# Shaping a nanobody against a MarR family regulator

Our target is a MarR family winged helix-turn-helix transcriptional regulator from the Bacteroidota/Chlorobiota group, or possibly one domain of it: MLDKCLYFSVNSLSRIMGRLADESFGPTALSPSHAILLTTINENPGIGPNELSKILQIAPSTVTRFVDVLEKRGLIYREIEGKLSKIYNTEKGINLQPVIKSCWDSLYESYTEKLGERLSGVLNDLVKESSKKLE

Our starting binder is a nanobody: QVQLVESGGGLVQAGGSLRLSCVVSGSISGVLYMGWYRQAPGKQRELVAAIFRDGVALYVDSVKGRFTISKDNAKKTVYLQMNSLKPEDTADYFCNLKSSNSDIPNVWGQGTQVTVSS

Predicted starting complex, target first:
């Protein structure tokens, strides 16, 4: 019976949260992952791809794909200095940061309104503890 | 249970201005954001501007600096002030409301036509 399977339950919830996140970020046409990357670059202008990979705990190839998306949108730009790439925010990228905050607030509201803040907090703590124990 | 009624469209000369209004009937509790979208003949509906609960606004590049989205929570109304109108702004304009309430998660108005003559 799948209703007692932790694996199935976690993946089902993950898909539901993904839809809520996509809806909350809908006006930006950015995923939450792209938004986190932009925020990190806004906080660290001139950061290199290797440091982004380390900070965000994502593969270098994923950093490259995300940076390409943000650059195509005019939110960042790259400068090549010899063998090293440096990544900078644009004015457009800086100005999107308050919108990104509003999107995170919208996501938080969308699930806490249904679950309540208490259940949402307990659930988050349990997921974090479970993840740590299963490592 | 929640309805959106747009008004303020019409025919205007290039360079002119219009103000669109979107009145919400029903509760605005749980609203995450409201927005204006537009659809020209033969094209897909596209975002024009959105305003979040905290008042932060987002604009598509083609209207930035010319259009202003605002809201009046007491009147349950969202406005789109459209200045320096161009023929390419010609479209049906639709108000949209996104809510965390699962009974009314995504609501659209019937639209109001804006025609900009050259």
């Amino acid at each position: 019976m799948l209703d007692k399977c932790l694996y199935f339950s976690v993946n089902s919830l993950s898909r539901i949260m993904g839809r809520l996140a996509d809806e909350s970020f809908g006006p930006t046409a950015l995923s939450p992952s792209h938004a986190i990357l932009l925020t990190t670059i806004n906080e660290n202008p001139g950061i290199g791809p290797n440091e982004l990979s380390k900070i965000l705990q994502i593969a270098p190839s994923t950093v490259t794909r995300f940076v390409d998306v943000l650059e195509k949108r005019g939110l960042i730009y790259r400068e090549i200095e010899g063998k090293l790439s440096k990544i900078y925010n644009t004015e457009k990228g800086i100005n999107l940061q308050p919108v990104i905050k509003s999107c995170w607030d919208s996501l938080y509201e969308s699930y806490t309104e249904k679950l309540g803040e208490r259940l949402s907090g307990v659930l988050n703590d349990l997921v974090k503890e479970s993840s740590k124990k299963l490592e | 249970q929640v309805q959106l009624v747009e008004s303020g469209g019409g025919l205007v000369q290039a360079g002119g201005s219009l103000r669109l209004s979107c009145v919400v009937s029903g509760s605005i509790s749980g609203v995450l954001y409201m927005g204006w979208y537009r659809q020209a003949p033969g094209k897909q509906r596209e975002l024009v501007a959105a305003i979040f609960r905290d008042g932060v606004a987002l604009y598509v590049d083609s209207v930035k600096g010319r259009f202003t989205i605002s809201k009046d929570n007491a009147k349950k109304t969202v406005y789109l002030q459209m200045n320096s109108l161009k023929p390419e702004d010609t479209a049906d304009y639709f108000c949209n409301l996104k809510s965390s309430n699962s009974d009314i998660p995504n609501v659209w108005g019937q639209g109001t036509q804006v025609t900009v003559s050259s």

Residues are numbered sequentially along each chain, not by an antibody scheme. Nobody has made or tested these binders, so every structure and outcome is a prediction.

The site lies on the target's helices. It offers nonpolar surface around Pro27 and Val99, along with an acidic stretch that includes Asp105, Glu109 and Glu113. The nanobody starts with Tyr33, Leu47, Ala50, Phe52 and Leu58 gathered around target Pro27, while its Arg53 and Asp61 form salt bridges with target Glu109 and Lys92, respectively. Each trial modifies the current lead, meaning the best design so far, and is compared with it.

## Trial 1: Ser100Tyr

We begin in CDR3, where tyrosine replaces Ser100. The serine touches target Ser110, hydrogen-bonds to Glu113 and makes a backbone hydrogen bond with Lys114.

Computed binding stays about the same, so we keep the starting design. The tyrosine lies against target Glu109, Ser110 and Glu113 and still bonds to Glu113, but the Lys114 bond is gone. Gain and loss may cancel.

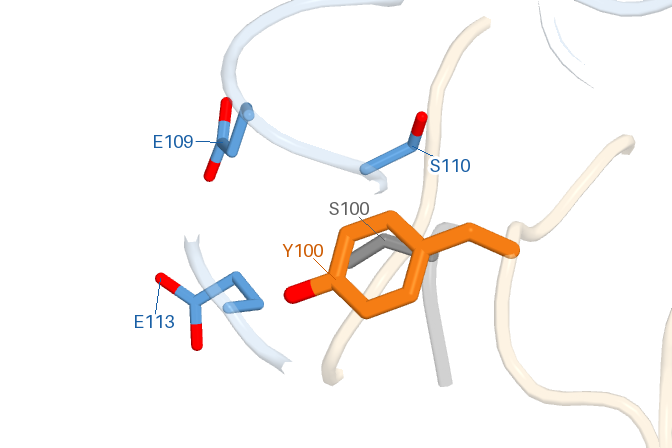
Ser100Tyr, with the old side chain in gray, the new one in orange, and target Glu109, Ser110 and Glu113 in blue. Dashes in these pictures mark polar contacts in a single prediction; the text follows the consensus of the predictions, so the two can differ.

## Trial 2: Val56Tyr

In CDR2, Val56 rests against target Pro98 and Val99. This swap trades its small, branched side chain for tyrosine.

The variant is a far poorer predicted binder and is set aside. It cannot be placed reliably on the target, perhaps because the ring needs more room than this spot offers.

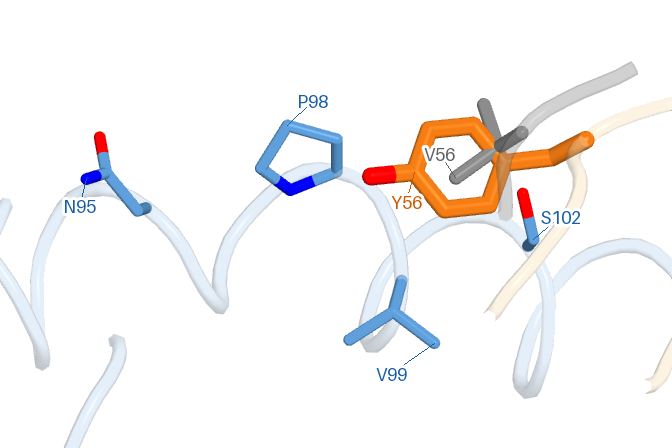
Val56Tyr beside target Asn95, Pro98, Val99 and Ser102.

## Trial 3: Leu32Phe

Over in CDR1, Leu32 touches target Ser106. Here it becomes phenylalanine, larger and still nonpolar.

Predicted binding is essentially unchanged, and leucine stays. The ring reaches target Leu20, Glu23, Ser24, Ser106 and Ser110, and a backbone hydrogen bond forms with Ser106. Binder Arg53 gains a salt bridge to target Glu113, but losses elsewhere, including binder Tyr33's bond to the target Glu23 backbone, may offset these gains.

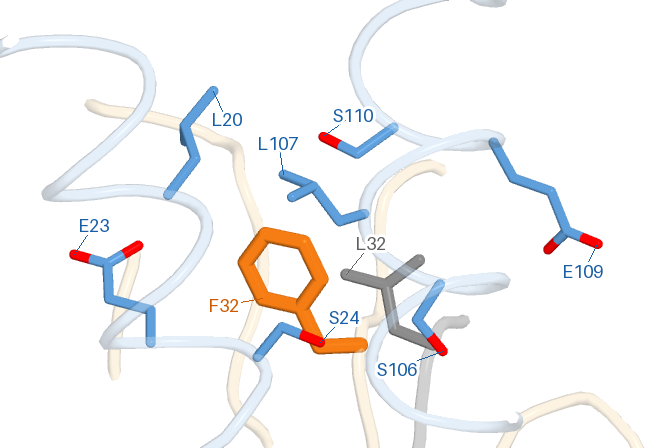
Leu32Phe among target Leu20, Glu23, Ser24, Ser106 and Ser110.

## Trial 4: Leu32Arg

Now the same binder leucine, next to target Ser106, becomes a positively charged arginine.

Computed binding goes down sharply, and we discard the swap. There is no dependable bound structure to inspect. Although target glutamates lie nearby, this position may need a nonpolar side chain more than a complementary charge.

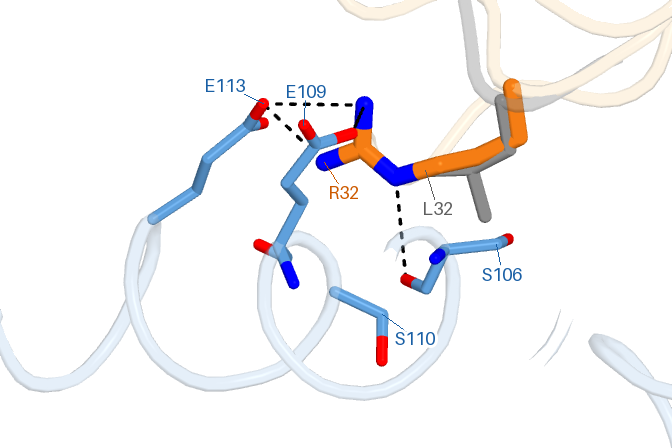
Leu32Arg near target Ser106, Glu109, Ser110 and Glu113.

## Trial 5: Ala50Asn

Ala50 in CDR2 sets its methyl group against target Pro27. Asparagine brings an amide to that spot.

This is a much poorer predicted binder, so alanine remains. How the variant would sit is uncertain, but a larger, polar group plausibly crowds the proline, whose ring offers it no hydrogen bond.

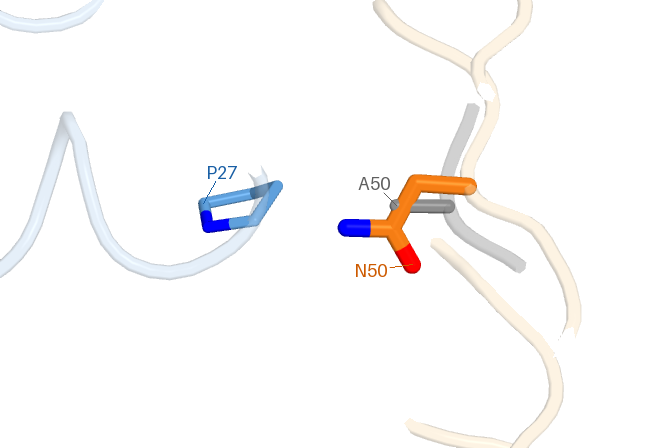
Ala50Asn next to target Pro27.

## Trial 6: Asn101His

Asn101 in CDR3 has no consistent contact with the target. This trial makes it a histidine.

Computed binding holds roughly level, and the current lead stands. The histidine only grazes target Glu113, while binder Leu32 picks up target Ser110. Such marginal additions apparently count for little.

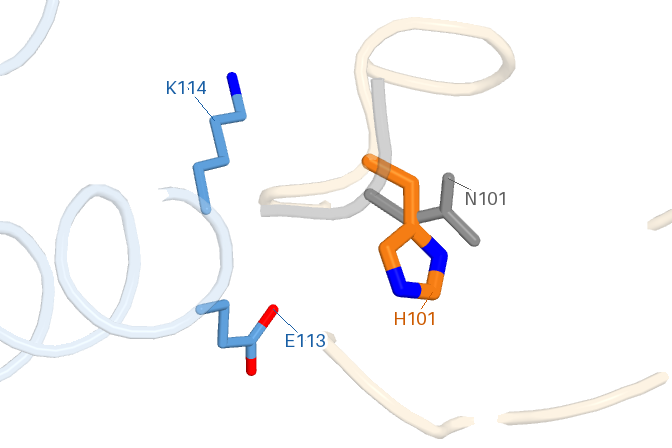
Asn101His with target Glu113 and Lys114.

## Trial 7: Val56Leu

We return to binder Val56, on target Pro98 and Val99. Leucine keeps the nonpolar character, adds a carbon and moves the branch outward.

Computed binding goes down steeply, leaving valine in place. No convincing complex emerges. Taken with the tyrosine result, this suggests tight space, or a backbone that prefers valine's branching.

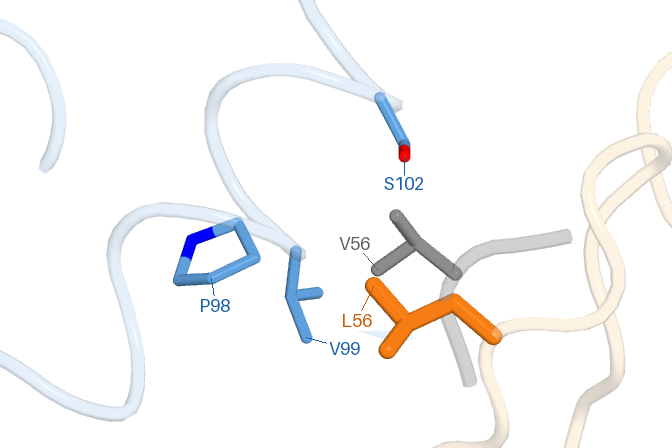
Val56Leu beside target Pro98, Val99 and Ser102.

## Trial 8: Leu32Met/Asn101Tyr

Two binder swaps come together. Leu32, which touches target Ser106, becomes methionine, and Asn101, which has no steady partner, becomes tyrosine.

The pair gives a far poorer predicted binder, and neither swap is kept. Its placement on the target is unresolved. Methionine's flexibility or tyrosine's bulk could be responsible, and we cannot separate them.

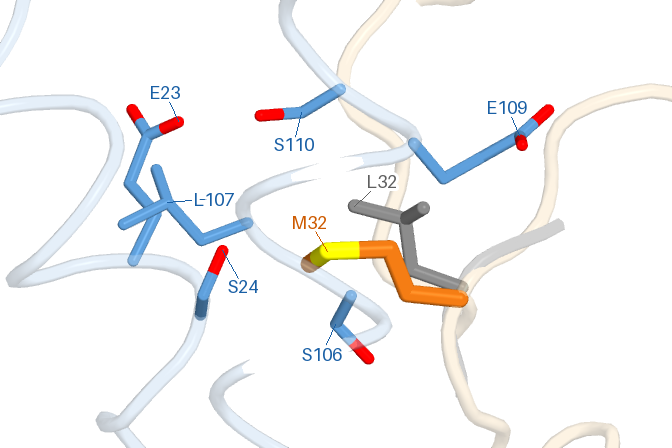
Leu32Met, with the variant laid onto the earlier design's pose, near target Glu23, Ser24, Ser106 and Leu107.

## Trial 9: Ser100Trp

Binder Ser100, with its contact to target Ser110 and bonds to Glu113 and Lys114, now becomes tryptophan.

Computed binding goes down, so serine stays. The indole lies against target Ser110 and Glu113 but preserves neither hydrogen bond. Its broad, flat face probably fits too poorly to repay that loss.

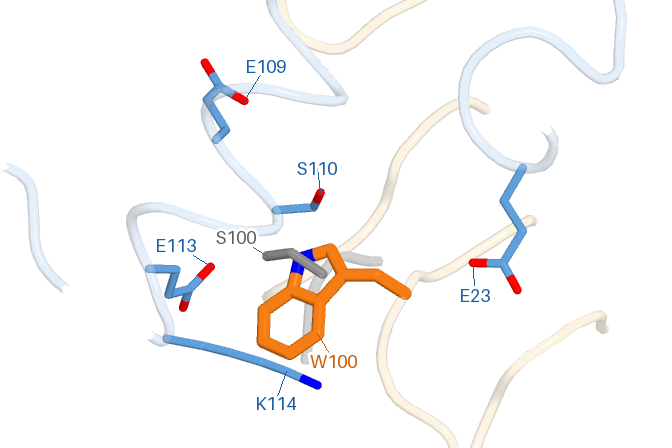
Ser100Trp among target Glu23, Glu109, Ser110, Glu113 and Lys114.

## Trial 10: Leu58Phe/Ser102Arg

Leu58 in CDR2, touching target Pro27, Thr28 and Val99, becomes phenylalanine. The binder's own Ser102, in CDR3, which just brushes target Lys114, becomes arginine.

This is a better predicted binder, and both swaps enter the current lead. Phe58 keeps leucine's partners and extends to target Leu96. Arg102 lies against target Arg19, despite their like charges. Binder Gly30 and Arg53 now engage target Glu113, and binder Leu32 reaches target Glu23, while some contacts lapse, including binder Tyr33's hydrogen bond. Fuller nonpolar coverage by the ring is a plausible reason, but neither swap is tried alone.

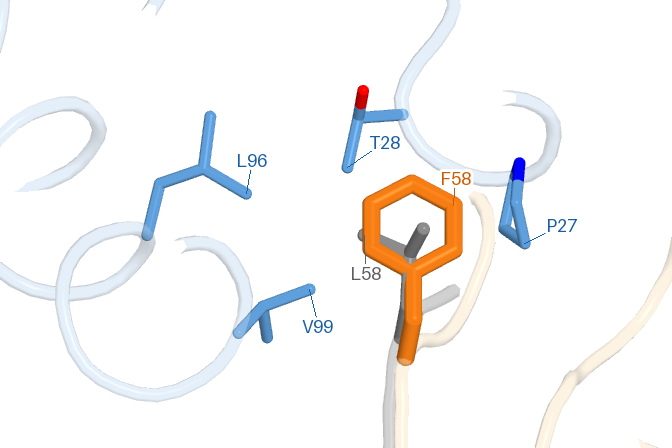
Leu58Phe with target Pro27, Thr28, Leu96 and Val99.

## Trial 11: Phe52Leu

Phe52 in CDR2 nestles among target Pro27, Val99, Ser102 and Cys103. Leucine offers a smaller nonpolar side chain there.

Computed binding goes down a long way, and the swap is dropped. The variant finds no well-defined position on the target. Leucine probably cannot fill the space that the flat ring occupies.

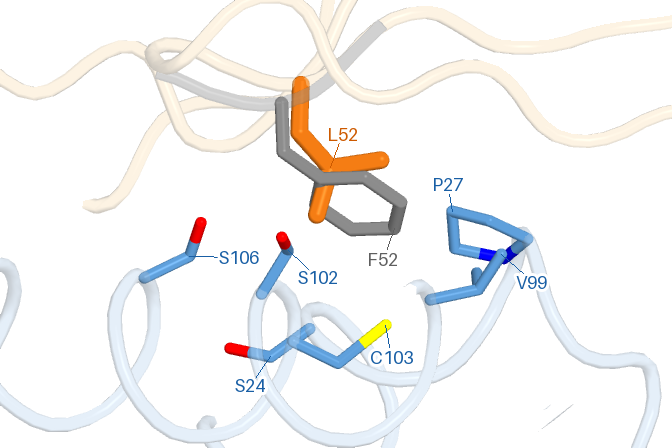
Phe52Leu among target Pro27, Val99, Ser102 and Cys103.

## Trial 12: Phe52Val/Val56Asp

That same binder ring, between target Pro27 and Cys103, becomes valine. Binder Val56, now touching target Val99 and Ser102, becomes aspartate.

We get a much poorer predicted binder and keep neither swap. With no trustworthy complex, we can only infer the cause: a cavity at binder position 52, a charge against nonpolar surface at 56, or both.

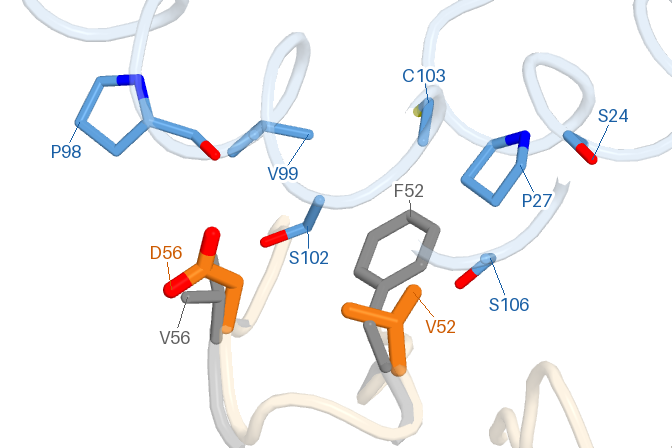
Phe52Val/Val56Asp laid onto the earlier design's pose, near target Pro27, Pro98, Val99, Ser102 and Cys103.

## Trial 13: Leu32Gly

In the current lead, Leu32 touches target Glu23 and Ser106 and has a backbone hydrogen bond with Ser106. Glycine removes its side chain.

Computed binding goes down heavily, so leucine is retained. The bound arrangement becomes uncertain. Glycine likely gives up useful packing and loosens CDR1 as well.

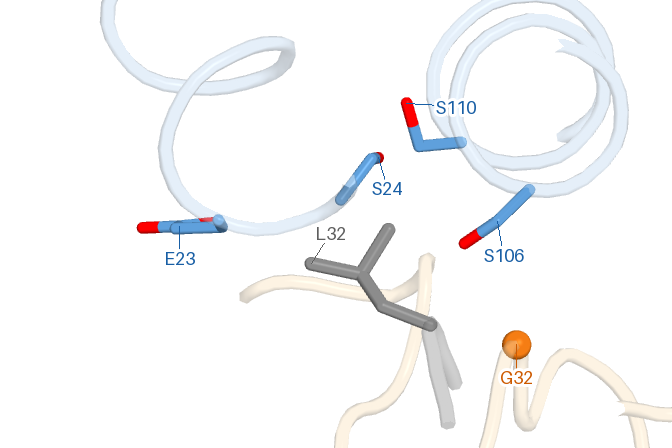
Leu32Gly near target Glu23, Ser24, Ser106 and Ser110.

## Trial 14: Tyr33Val

Next door in CDR1, Tyr33 leans on target Pro27. This swap shortens it to valine.

The result is a far poorer predicted binder, and tyrosine stays. We have no reliable new contacts to read. Aromatic rings often stack well on proline, and valine may be too short to substitute.

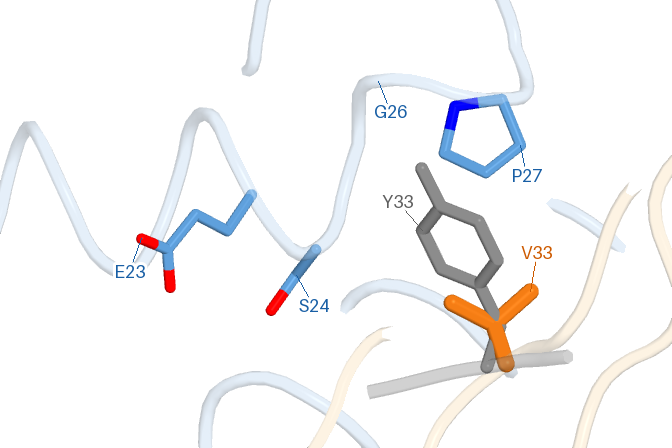
Tyr33Val with target Glu23, Ser24, Gly26 and Pro27.

## Trial 15: Phe52Tyr

Binder Phe52 still contacts target Pro27, Val99, Ser102 and Cys103. Tyrosine adds a hydroxyl to the tip of its ring.

Computed binding goes up, and this becomes the current lead. Tyr52 lets go of target Val99, keeps the other partners and hydrogen-bonds to the backbone of target Ser24, a residue that binder Leu32 now touches too. The likely benefit is a polar anchor added while the ring still fills its space.

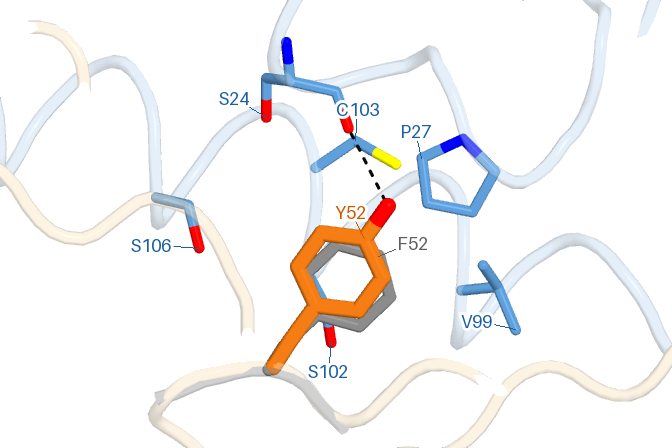
Phe52Tyr among target Ser24, Pro27, Val99, Ser102 and Cys103.

## Trial 16: Tyr52Phe/Arg53Lys

Binder Tyr52, bonded to the target Ser24 backbone, returns to phenylalanine. Its neighbor Arg53, which forms salt bridges with target Glu109 and Glu113, becomes lysine.

This is a poorer predicted binder, so Tyr52 and Arg53 remain. The phenylalanine touches target Val99, Ser102 and Cys103 without the Ser24 bond, and the lysine bridges only to Glu109. The previous trial suggests that removing the hydroxyl costs something. Lysine's shorter reach may add to that, but its share is unknown.

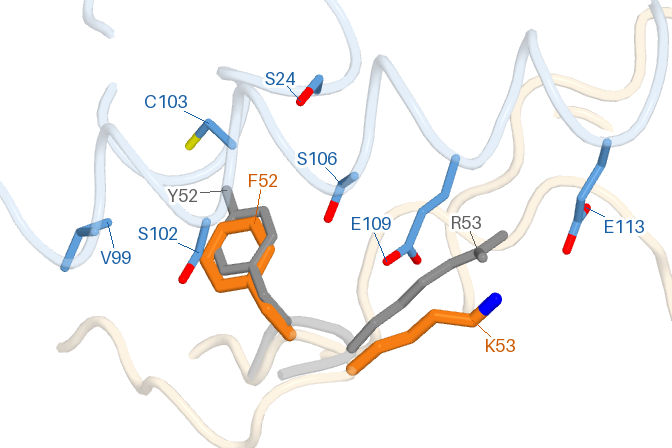
Tyr52Phe/Arg53Lys with target Ser24, Val99, Cys103, Glu109 and Glu113.

## Trial 17: Gly30Pro/Tyr52Glu

Gly30 in CDR1, which makes a backbone hydrogen bond with target Glu113, becomes proline. Binder Tyr52, engaging target Ser24, Pro27, Ser102 and Cys103, becomes glutamate.

Computed binding goes down drastically, and the current lead is unchanged. No credible bound structure appears. Proline restricts the backbone and lacks an amide hydrogen, while glutamate puts a charge where a ring sat. Either could do the damage.

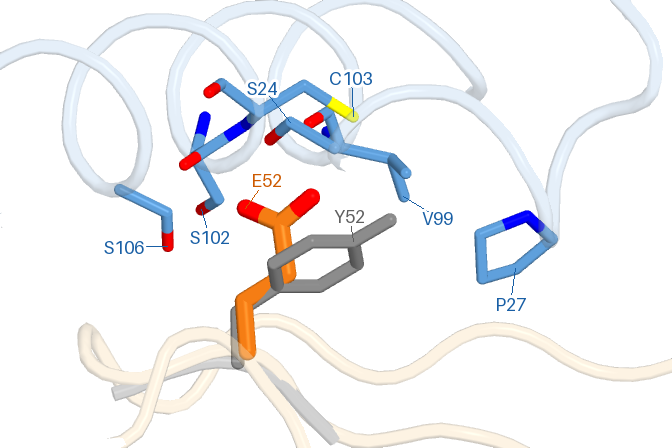
Tyr52Glu, with the variant laid onto the earlier design's pose, near target Ser24, Pro27, Ser102 and Cys103.

## Trial 18: Ser100Ile

In the current lead, Ser100 touches target Leu20 and makes a backbone hydrogen bond with Lys114. Here it becomes isoleucine.

The variant is a better predicted binder, and we carry it forward. Ile100 gives up that bond but settles against target Leu20, Ser110, Tyr111 and Lys114. Binder Val31 and Arg53 gain backbone hydrogen bonds with target Ser110 and Ser106, respectively, and binder Leu32 reaches target Leu107. A compact, branched side chain seems to fit better than the large rings, although those were tried in the starting design.

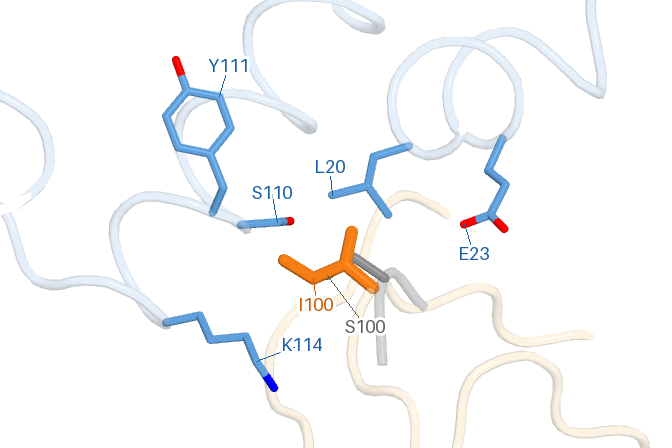
Ser100Ile among target Leu20, Glu23, Ser110, Tyr111 and Lys114.

## Phe52Tyr/Leu58Phe/Ser100Ile/Ser102Arg

The best design overall carries these four swaps. It is a far better predicted binder than the start, with a confidently modelled interface in which binder Arg102 now forms a salt bridge with target Glu23.

Here is its sequence: QVQLVESGGGLVQAGGSLRLSCVVSGSISGVLYMGWYRQAPGKQRELVAAIYRDGVAFYVDSVKGRFTISKDNAKKTVYLQMNSLKPEDTADYFCNLKSINRDIPNVWGQGTQVTVSS

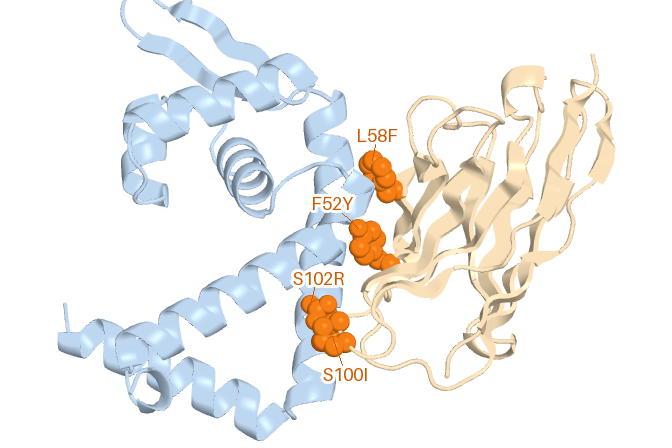
The whole final complex, with the target in pale blue, the binder in pale orange and the side chains that differ from the start as orange spheres.

So what does this target want? Around target Pro27 and Val99, the predictions favor aromatic binder residues: Tyr33 on the proline, Tyr52 with its hydroxyl toward the target Ser24 backbone, and Phe58 reaching target Leu96. Beside those rings, they favor keeping binder Ala50 and Val56 small and nonpolar.

Toward target Leu20, Leu107 and Tyr111, they favor medium-sized nonpolar side chains, with isoleucine at binder position 100 and leucine at 32, where phenylalanine is also tolerated. Binder Arg53 meets target Glu109 and Glu113, and the CDR1 backbone bonds along the same helix. Binder Phe58 and Arg102 are supported only as a pair.

The predictions argue against removing the rings at binder positions 33 and 52, enlarging 50 or 56, putting arginine or glycine at 32, and placing tryptophan at 100. They favor side chains matched to the space available, since touching more of the target does not by itself raise computed binding.